Researcher: The target is an immunity protein 63 domain-containing protein from Gordonia, possibly just one domain of it. Its sequence is: MTRPPNLLDDETRARIEDLARRMDARPGDVPELGFVRDDGFPSCWQAPDGSWHLMSRERGQVISDRVATDREEFVRIVAEQIAEMRAHRLHEPGTPDFRRAAWQEQYDALGSVDRGWARQWLDATRAELISRGADAAVLGGLPSAEDSA

The starting design is a 93-residue minibinder: ELSIEEVFDRIEEAAEEEAESQGLSLEKQMFDLDEEEDEVIGTALYLFKDKDGKKIKKFAFLIIDEDGKVELEVLGESPGDDDFDAESFAEFQ

This is the structural model for those sequences.
């Protein structure tokens, strides 16, 4: 039996695998490519309508689902996920400096593959924190764009 | 027509039913899918757990018809462990 083609096209898979390598990611830092998992671990798949999904699903409940209709946007979204999971592996949650260190790690990893993506992530993260009422101490922990040399 | 989200729900229901029929509980699953002309086919990996907490991995073939009925056929099993990824999936093929 020929293994059926999975839920993700070869080009998008290859792009993500290349980004993961360039970011020095480990297998556990990369979403499942072309499979759907139901244990909360994120999965990458393409729907019949052509849209791409970065989805976390647990026991029938969708925890998150980031959708893109453009391949470049989807690959960027997946790079953000890889950067985050990698950062959380490198910097244990609950330690005193975790938030600042993990954010810096995410920014640097994204910058290593695309400086524009790193900036976009930083701007979006700052905006989200502001919308949730983060104080100056929290916001001051974010990377500086001038540090992204 | 059946949405992809409804297909996912039906596949999960079938996996839970398979576990229950064996006296087991479904701990984790993963699957891929492909569209054929009139049906969806796929393969799945399950991590089941018995009432004593012992884990069992099972590999299955899936066919989902136009009405969303899932046919599930277990093709293999192995002792459970913490490795639950695409490499484990490939070991059954």
């Amino acid at each position: 039996m020929t293994r059926p083609p999975n839920l993700l096209d070869d080009e998008t898979r290859a792009r993500i695998e290349d980004l993961a390598r360039r970011m020095d990611a480990r297998p556990g830092d990369v979403p499942e490519l072309g499979f759907v998992r139901d244990d909360g671990f994120p999965s990458c798949w393409q729907a019949p309508d052509g849209s791409w999904h970065l989805m976390s699903r647990e026991r029938g409940q969708v925890i998150s689902d980031r959708v893109a209709t453009d391949r470049e946007e989807f690959v960027r979204i997946v790079a953000e996920q890889i950067a985050e999971m990698r950062a959380h592996r490198l910097h244990e949650p609950g330690t005193p400096d975790f938030r600042r260190a993990a954010w810096q790690e995410q920014y640097d990893a994204l910058g290593s593959v695309d400086r524009g993506w790193a900036r976009q992530w930083l701007d979006a993260t700052r905006a989200e924190l502001i919308s949730r009422g983060a104080d100056a101490a929290v916001l001051g922990g974010l990377p500086s764009a001038e540090d992204s040399a | 027509e059946l949405s992809i989200e409804e297909v996912f729900d039906r596949i999960e229901e079938a996996a839970e039913e398979e576990a229950e029929s064996q006296g087991l509980s479904l701990e984790k699953q993963m699957f891929d899918l492909d569209e054929e002309e009139d049906e969806v086919i796929g393969t799945a990996l399950y991590l089941f757990k018995d009432k004593d907490g012992k884990k069992i991995k099972k590999f299955a073939f899936l066919i989902i018809d136009e009405d969303g009925k899932v046919e599930l056929e277990v093709l293999g099993e192995s002792p459970g462990d913490d490795d639950f990824d695409a490499e484990s999936f490939a070991e059954f093929q």

What does the site look like?

Modeller: It spans strands and neighbouring loops. The binder's first helix lies against target Val36, Trp45, Met55 and Arg57. Its first strand pairs with the target loop carrying Val36 and Asp38, and its second helix meets target Phe35. All structures and binding outcomes here are computed, not measured.

Researcher: Call the best design so far the reference, beginning with this one. Binder Phe89, in the second helix, rests on target Phe35. Is predicted binding stronger or weaker with F89W?

Modeller: Weaker, with no dependable bound pose. Tryptophan is still aromatic, but its larger ring system may not fit the space beside target Phe35.

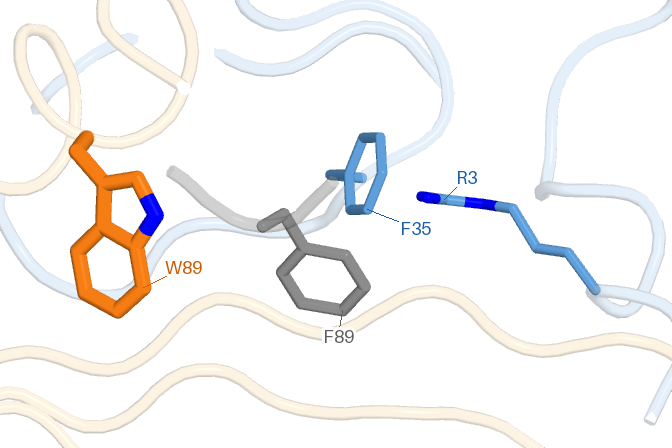
F89W is overlaid on the reference pose near target Arg3 and Phe35, with the old side chain gray, the new one orange and target residues blue. Throughout, dashed lines are the polar contacts of just the one model drawn; the text counts only contacts that most of the models share.

Researcher: Binder Phe31, in the first strand, packs against target Val36 and shares a backbone hydrogen bond with it. How do the predictions rate F31D?

Modeller: Harmful, most likely. The binder cannot be placed reliably. Aspartate could make the same backbone bond, so the likely cost is replacing a hydrophobic ring with a charge beside valine.

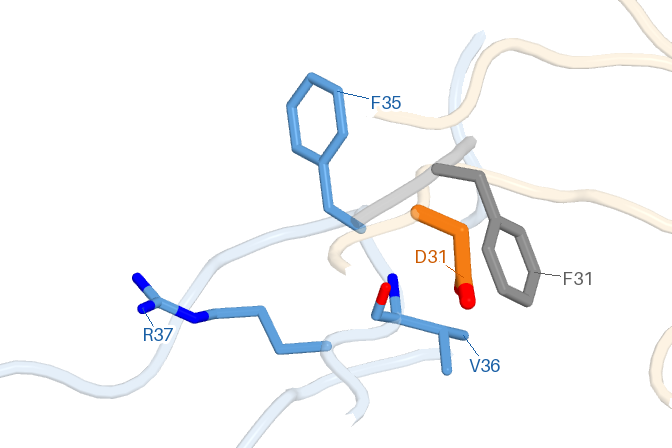
F31D is overlaid on the reference pose near target Phe35, Val36 and Arg37.

Researcher: F31V/L33N changes that same ring along with binder Leu33, which grazes target Pro5, Asn6 and Leu7. Which way does predicted affinity move?

Modeller: Downward, and no clear pose emerges. Valine may cover too little of target Val36, and asparagine gives up hydrophobic character, but their effects cannot be separated.

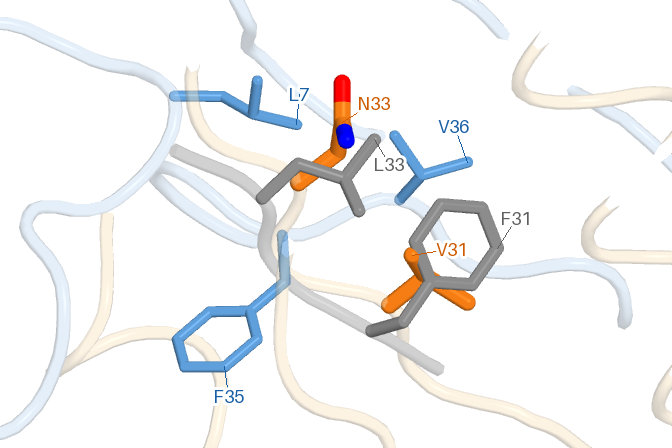
F31V/L33N is overlaid on the reference pose near target Leu7, Phe35 and Val36.

Researcher: Neither binder Phe61, in the third strand, nor Gln93, at the chain's end, keeps a steady hold on the target. How does F61L/Q93Y fare against the reference?

Modeller: About equally in the predictions, so it is not kept. Leu61 makes no lasting contact either, while Tyr93 lies against target Pro4. A contact between two chain ends may be too mobile to add much.

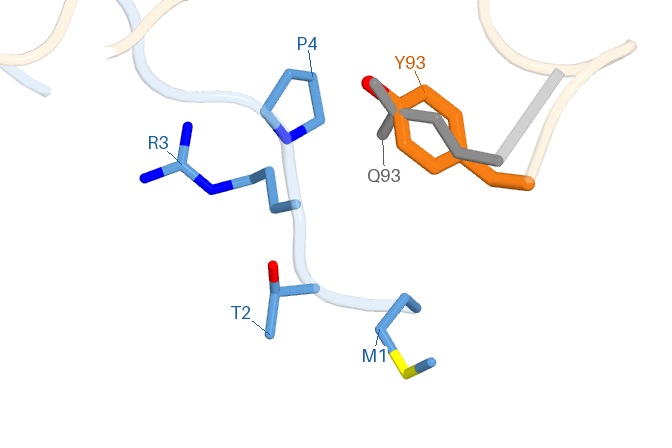
Q93Y is shown with target Met1, Thr2, Arg3 and Pro4.

Researcher: L33E alone changes the leucine that skims target Pro5, Asn6 and Leu7. Is this design expected to bind more tightly?

Modeller: No, less tightly, and its placement is uncertain. Light as the leucine's contact is, a charge may be unwelcome beside target Leu7. A preference for a nonpolar residue here would also fit the design containing L33N.

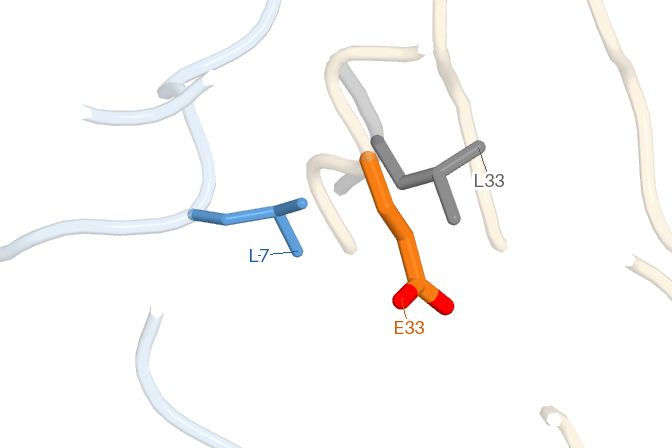
L33E is overlaid on the reference pose near target Leu7.

Researcher: Binder Gln29, in the first strand, lies against target Asp38, and their backbones hydrogen-bond. Stronger or weaker with Q29M?

Modeller: Weaker, by prediction, with no trustworthy pose to inspect. Methionine is similar in length but lacks the polar amide, which may be the better neighbour for an aspartate.

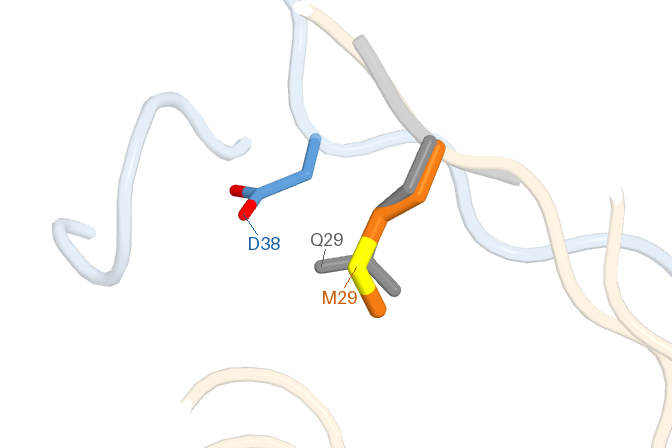
Q29M is overlaid on the reference pose near target Asp38.

Researcher: Binder Ala86, in the second helix, touches target Phe35 and hydrogen-bonds through its backbone to target Glu32. How would you rate A86Y?

Modeller: Most likely harmful to predicted binding. The complex has no convincing arrangement. Alanine probably lets this helix sit close to the target, where tyrosine would crowd it.

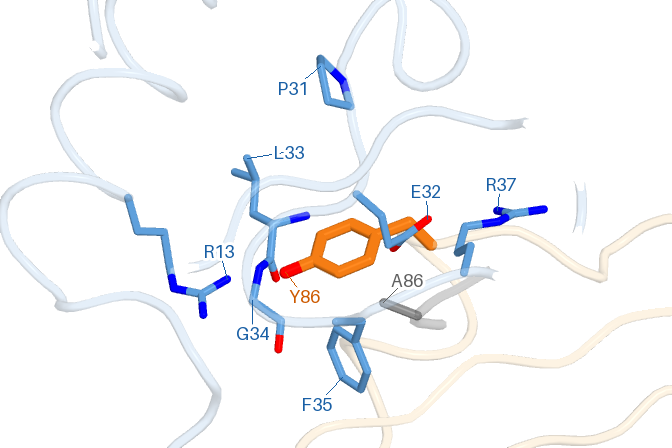
A86Y is overlaid on the reference pose near target residues including Glu32, Phe35 and Arg37.

Researcher: F31I/F84W alters the ring on target Val36 and binder Phe84, a loop residue whose backbone bonds to target Arg37. In which direction does affinity shift?

Modeller: It is predicted to drop, leaving the pose unresolved. Isoleucine may not reproduce the ring's flat packing, or tryptophan may disturb the loop. This design cannot distinguish the two.

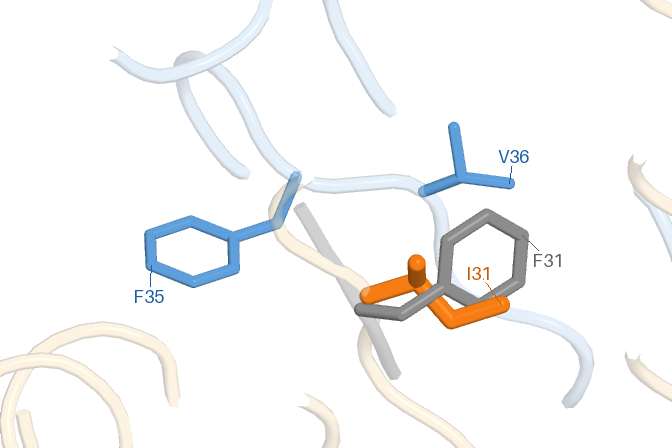
F31I is overlaid on the reference pose near target Phe35 and Val36.

Researcher: F31Q/F84D puts polar residues at those same positions, facing target Val36 and Arg37. How does it compare with the reference?

Modeller: It fares worse computationally, again without a reliable pose. Aspartate near an arginine might look attractive, but the original bond comes from the backbone. Losing either ring could be responsible.

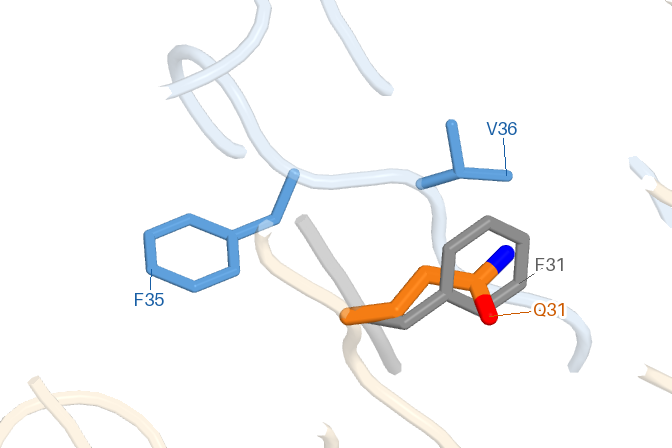
F31Q is overlaid on the reference pose near target Phe35 and Val36.

Researcher: Binder Glu12, in the first helix, forms a salt bridge with target Arg57 and bonds to the backbone of Gly60, while sitting near the like charge of Asp38. Binder Glu35, in the first strand, touches target Pro48. Does E12Y/E35F bind more tightly?

Modeller: Yes, far more tightly in the predictions, and it becomes the reference. Tyr12 lies against target Asp38, Arg59 and Gly60, and the binder's new Phe35 rests on target Pro48. Tyrosine plausibly relieves charge repulsion while adding surface, and phenylalanine suits proline's nonpolar ring, though neither can be credited alone.

The gain comes despite losing the Glu12 salt bridge and that between binder Lys28 and target Asp39. Binder Ile4 and Gln29 also stop packing against target Pro48 and Asp38, respectively.

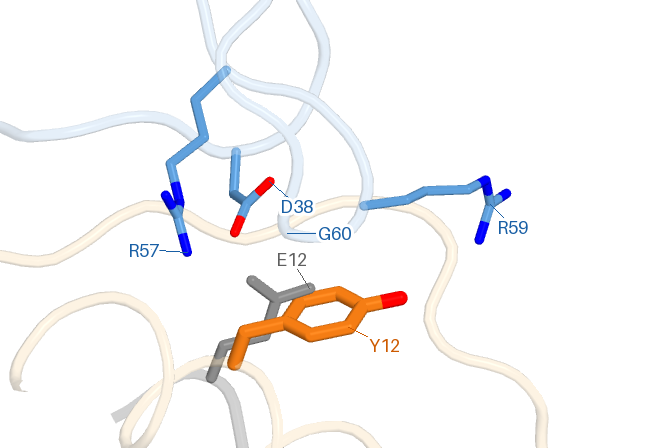
E12Y is shown with target Asp38, Arg57, Arg59 and Gly60.

Researcher: Binder Asp34 and Ile41, in the first and second strands, have no consistent target contact. Is binding stronger or weaker with D34R/I41V?

Modeller: Neither; it is predicted to be about equal, so the reference stands. Arg34 reaches target Pro5, and Val41 stays out of the interface. The added contact seems to be worth little.

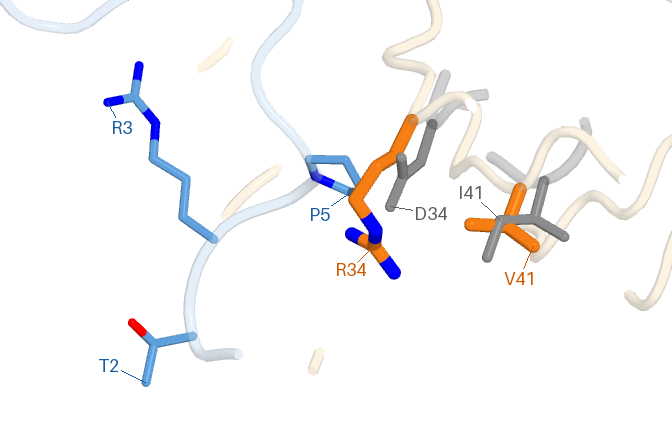
D34R/I41V is shown with target Thr2, Arg3 and Pro5.

Researcher: Binder Asp32, in the first strand, sits against target Phe35. How does D32S rate?

Modeller: Beneficial, most likely, according to the predictions, and it is carried forward. Ser32 still touches target Phe35 and hydrogen-bonds to the backbone of target Pro5, Asn6, Leu7 and Gly34. Binder Asp34 also meets target Pro5. A smaller, uncharged residue probably fits better among these backbone groups.

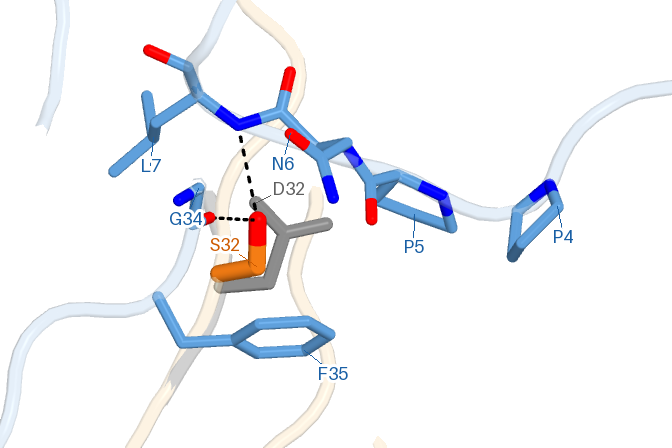
D32S is shown with target Pro4, Pro5, Asn6, Leu7, Gly34 and Phe35.

Researcher: In this reference, binder Lys28 in the first strand lies along target Asp39 and again forms a salt bridge with it. Which way does K28L shift affinity?

Modeller: Neither way; predicted affinity is about unchanged, and lysine stays. Leucine keeps the packing against Asp39 without the charge pairing, suggesting that this salt bridge contributes little.

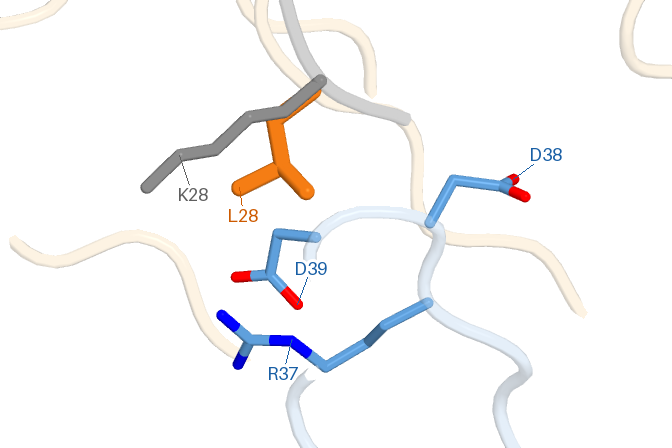
K28L is shown with target Arg37, Asp38 and Asp39.

Researcher: S32G removes the serine side chain that touches target Phe35 and bonds to the nearby target backbone. How does that design fare?

Modeller: Better in the predictions, making it the reference. Gly32 only brushes target Pro5, Asn6, Gly34 and Phe35, but binder Leu33 now pairs its backbone with that of target Asn6. Binder Ile4 gains contact with target Ala47, while binder Asp34 leaves Pro5. The progression from aspartate to serine to glycine suggests that room for the backbones to approach matters more than serine's hydrogen bonds.

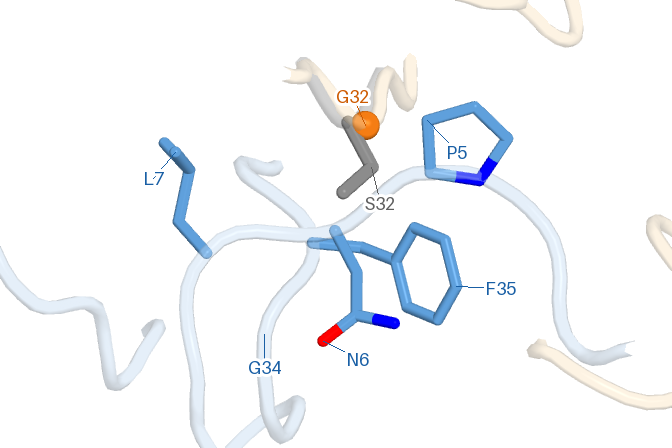
S32G is shown with target Pro5, Asn6, Leu7, Gly34 and Phe35.

Researcher: Binder Met30, in the first strand, contacts target Glu32, Phe35 and Arg37. Is M30I expected to bind more tightly than the reference?

Modeller: Yes, more tightly, and the mutation is kept. Ile30 holds on to target Phe35 and Arg37 but leaves Glu32. Binder Ala86 now packs against that glutamate and regains its backbone bond to it, and binder Leu33 adds a backbone bond with target Pro5. The shorter, branched isoleucine favors strands and may let its neighbours settle closer.

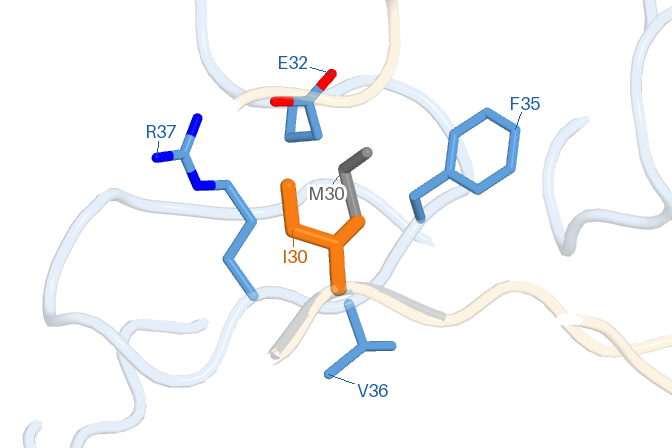
M30I is shown with target Glu32, Phe35, Val36 and Arg37.

Researcher: Which design ranks highest overall?

Modeller: The one carrying E12Y/M30I/D32G/E35F. Its predicted binding is far better than the starting design's, and its interface is modelled with confidence. Its sequence is: ELSIEEVFDRIYEAAEEEAESQGLSLEKQIFGLDFEEDEVIGTALYLFKDKDGKKIKKFAFLIIDEDGKVELEVLGESPGDDDFDAESFAEFQ

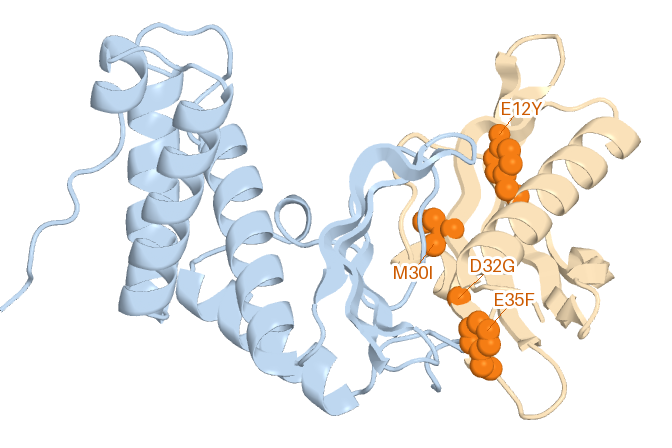
The whole final complex shows the target in pale blue and the binder in pale orange, with side chains that differ from the start as orange spheres.

Researcher: What does this target want from a binder?

Modeller: The predictions favor a strand whose backbone pairs closely with the target's loops: binder Gln29 with Asp38, Phe31 with Val36, and Leu33 with Pro5 and Asn6. Along that strand they prefer polar glutamine at 29, branched isoleucine at 30, glycine at 32 and nonpolar leucine at 33. Every design lacking Phe31 ranks lower, though only aspartate is tested there alone.

Around the strand, they favor hydrophobic and aromatic packing. Binder Ile4 and Phe8 cover target Trp45, beside a salt bridge from binder Asp9 to target Arg57, though none of these is varied. Tyrosine at binder position 12 and phenylalanine at 35, taken together, are much preferred to glutamates facing target Asp38 and Pro48.

The predictions argue against acidic residues at binder positions 31 to 33, and against extra bulk where binder Ala86 and Phe89 meet target Phe35. They show little return from added side-chain contacts at binder positions 34 and 93, or from the charge at 28.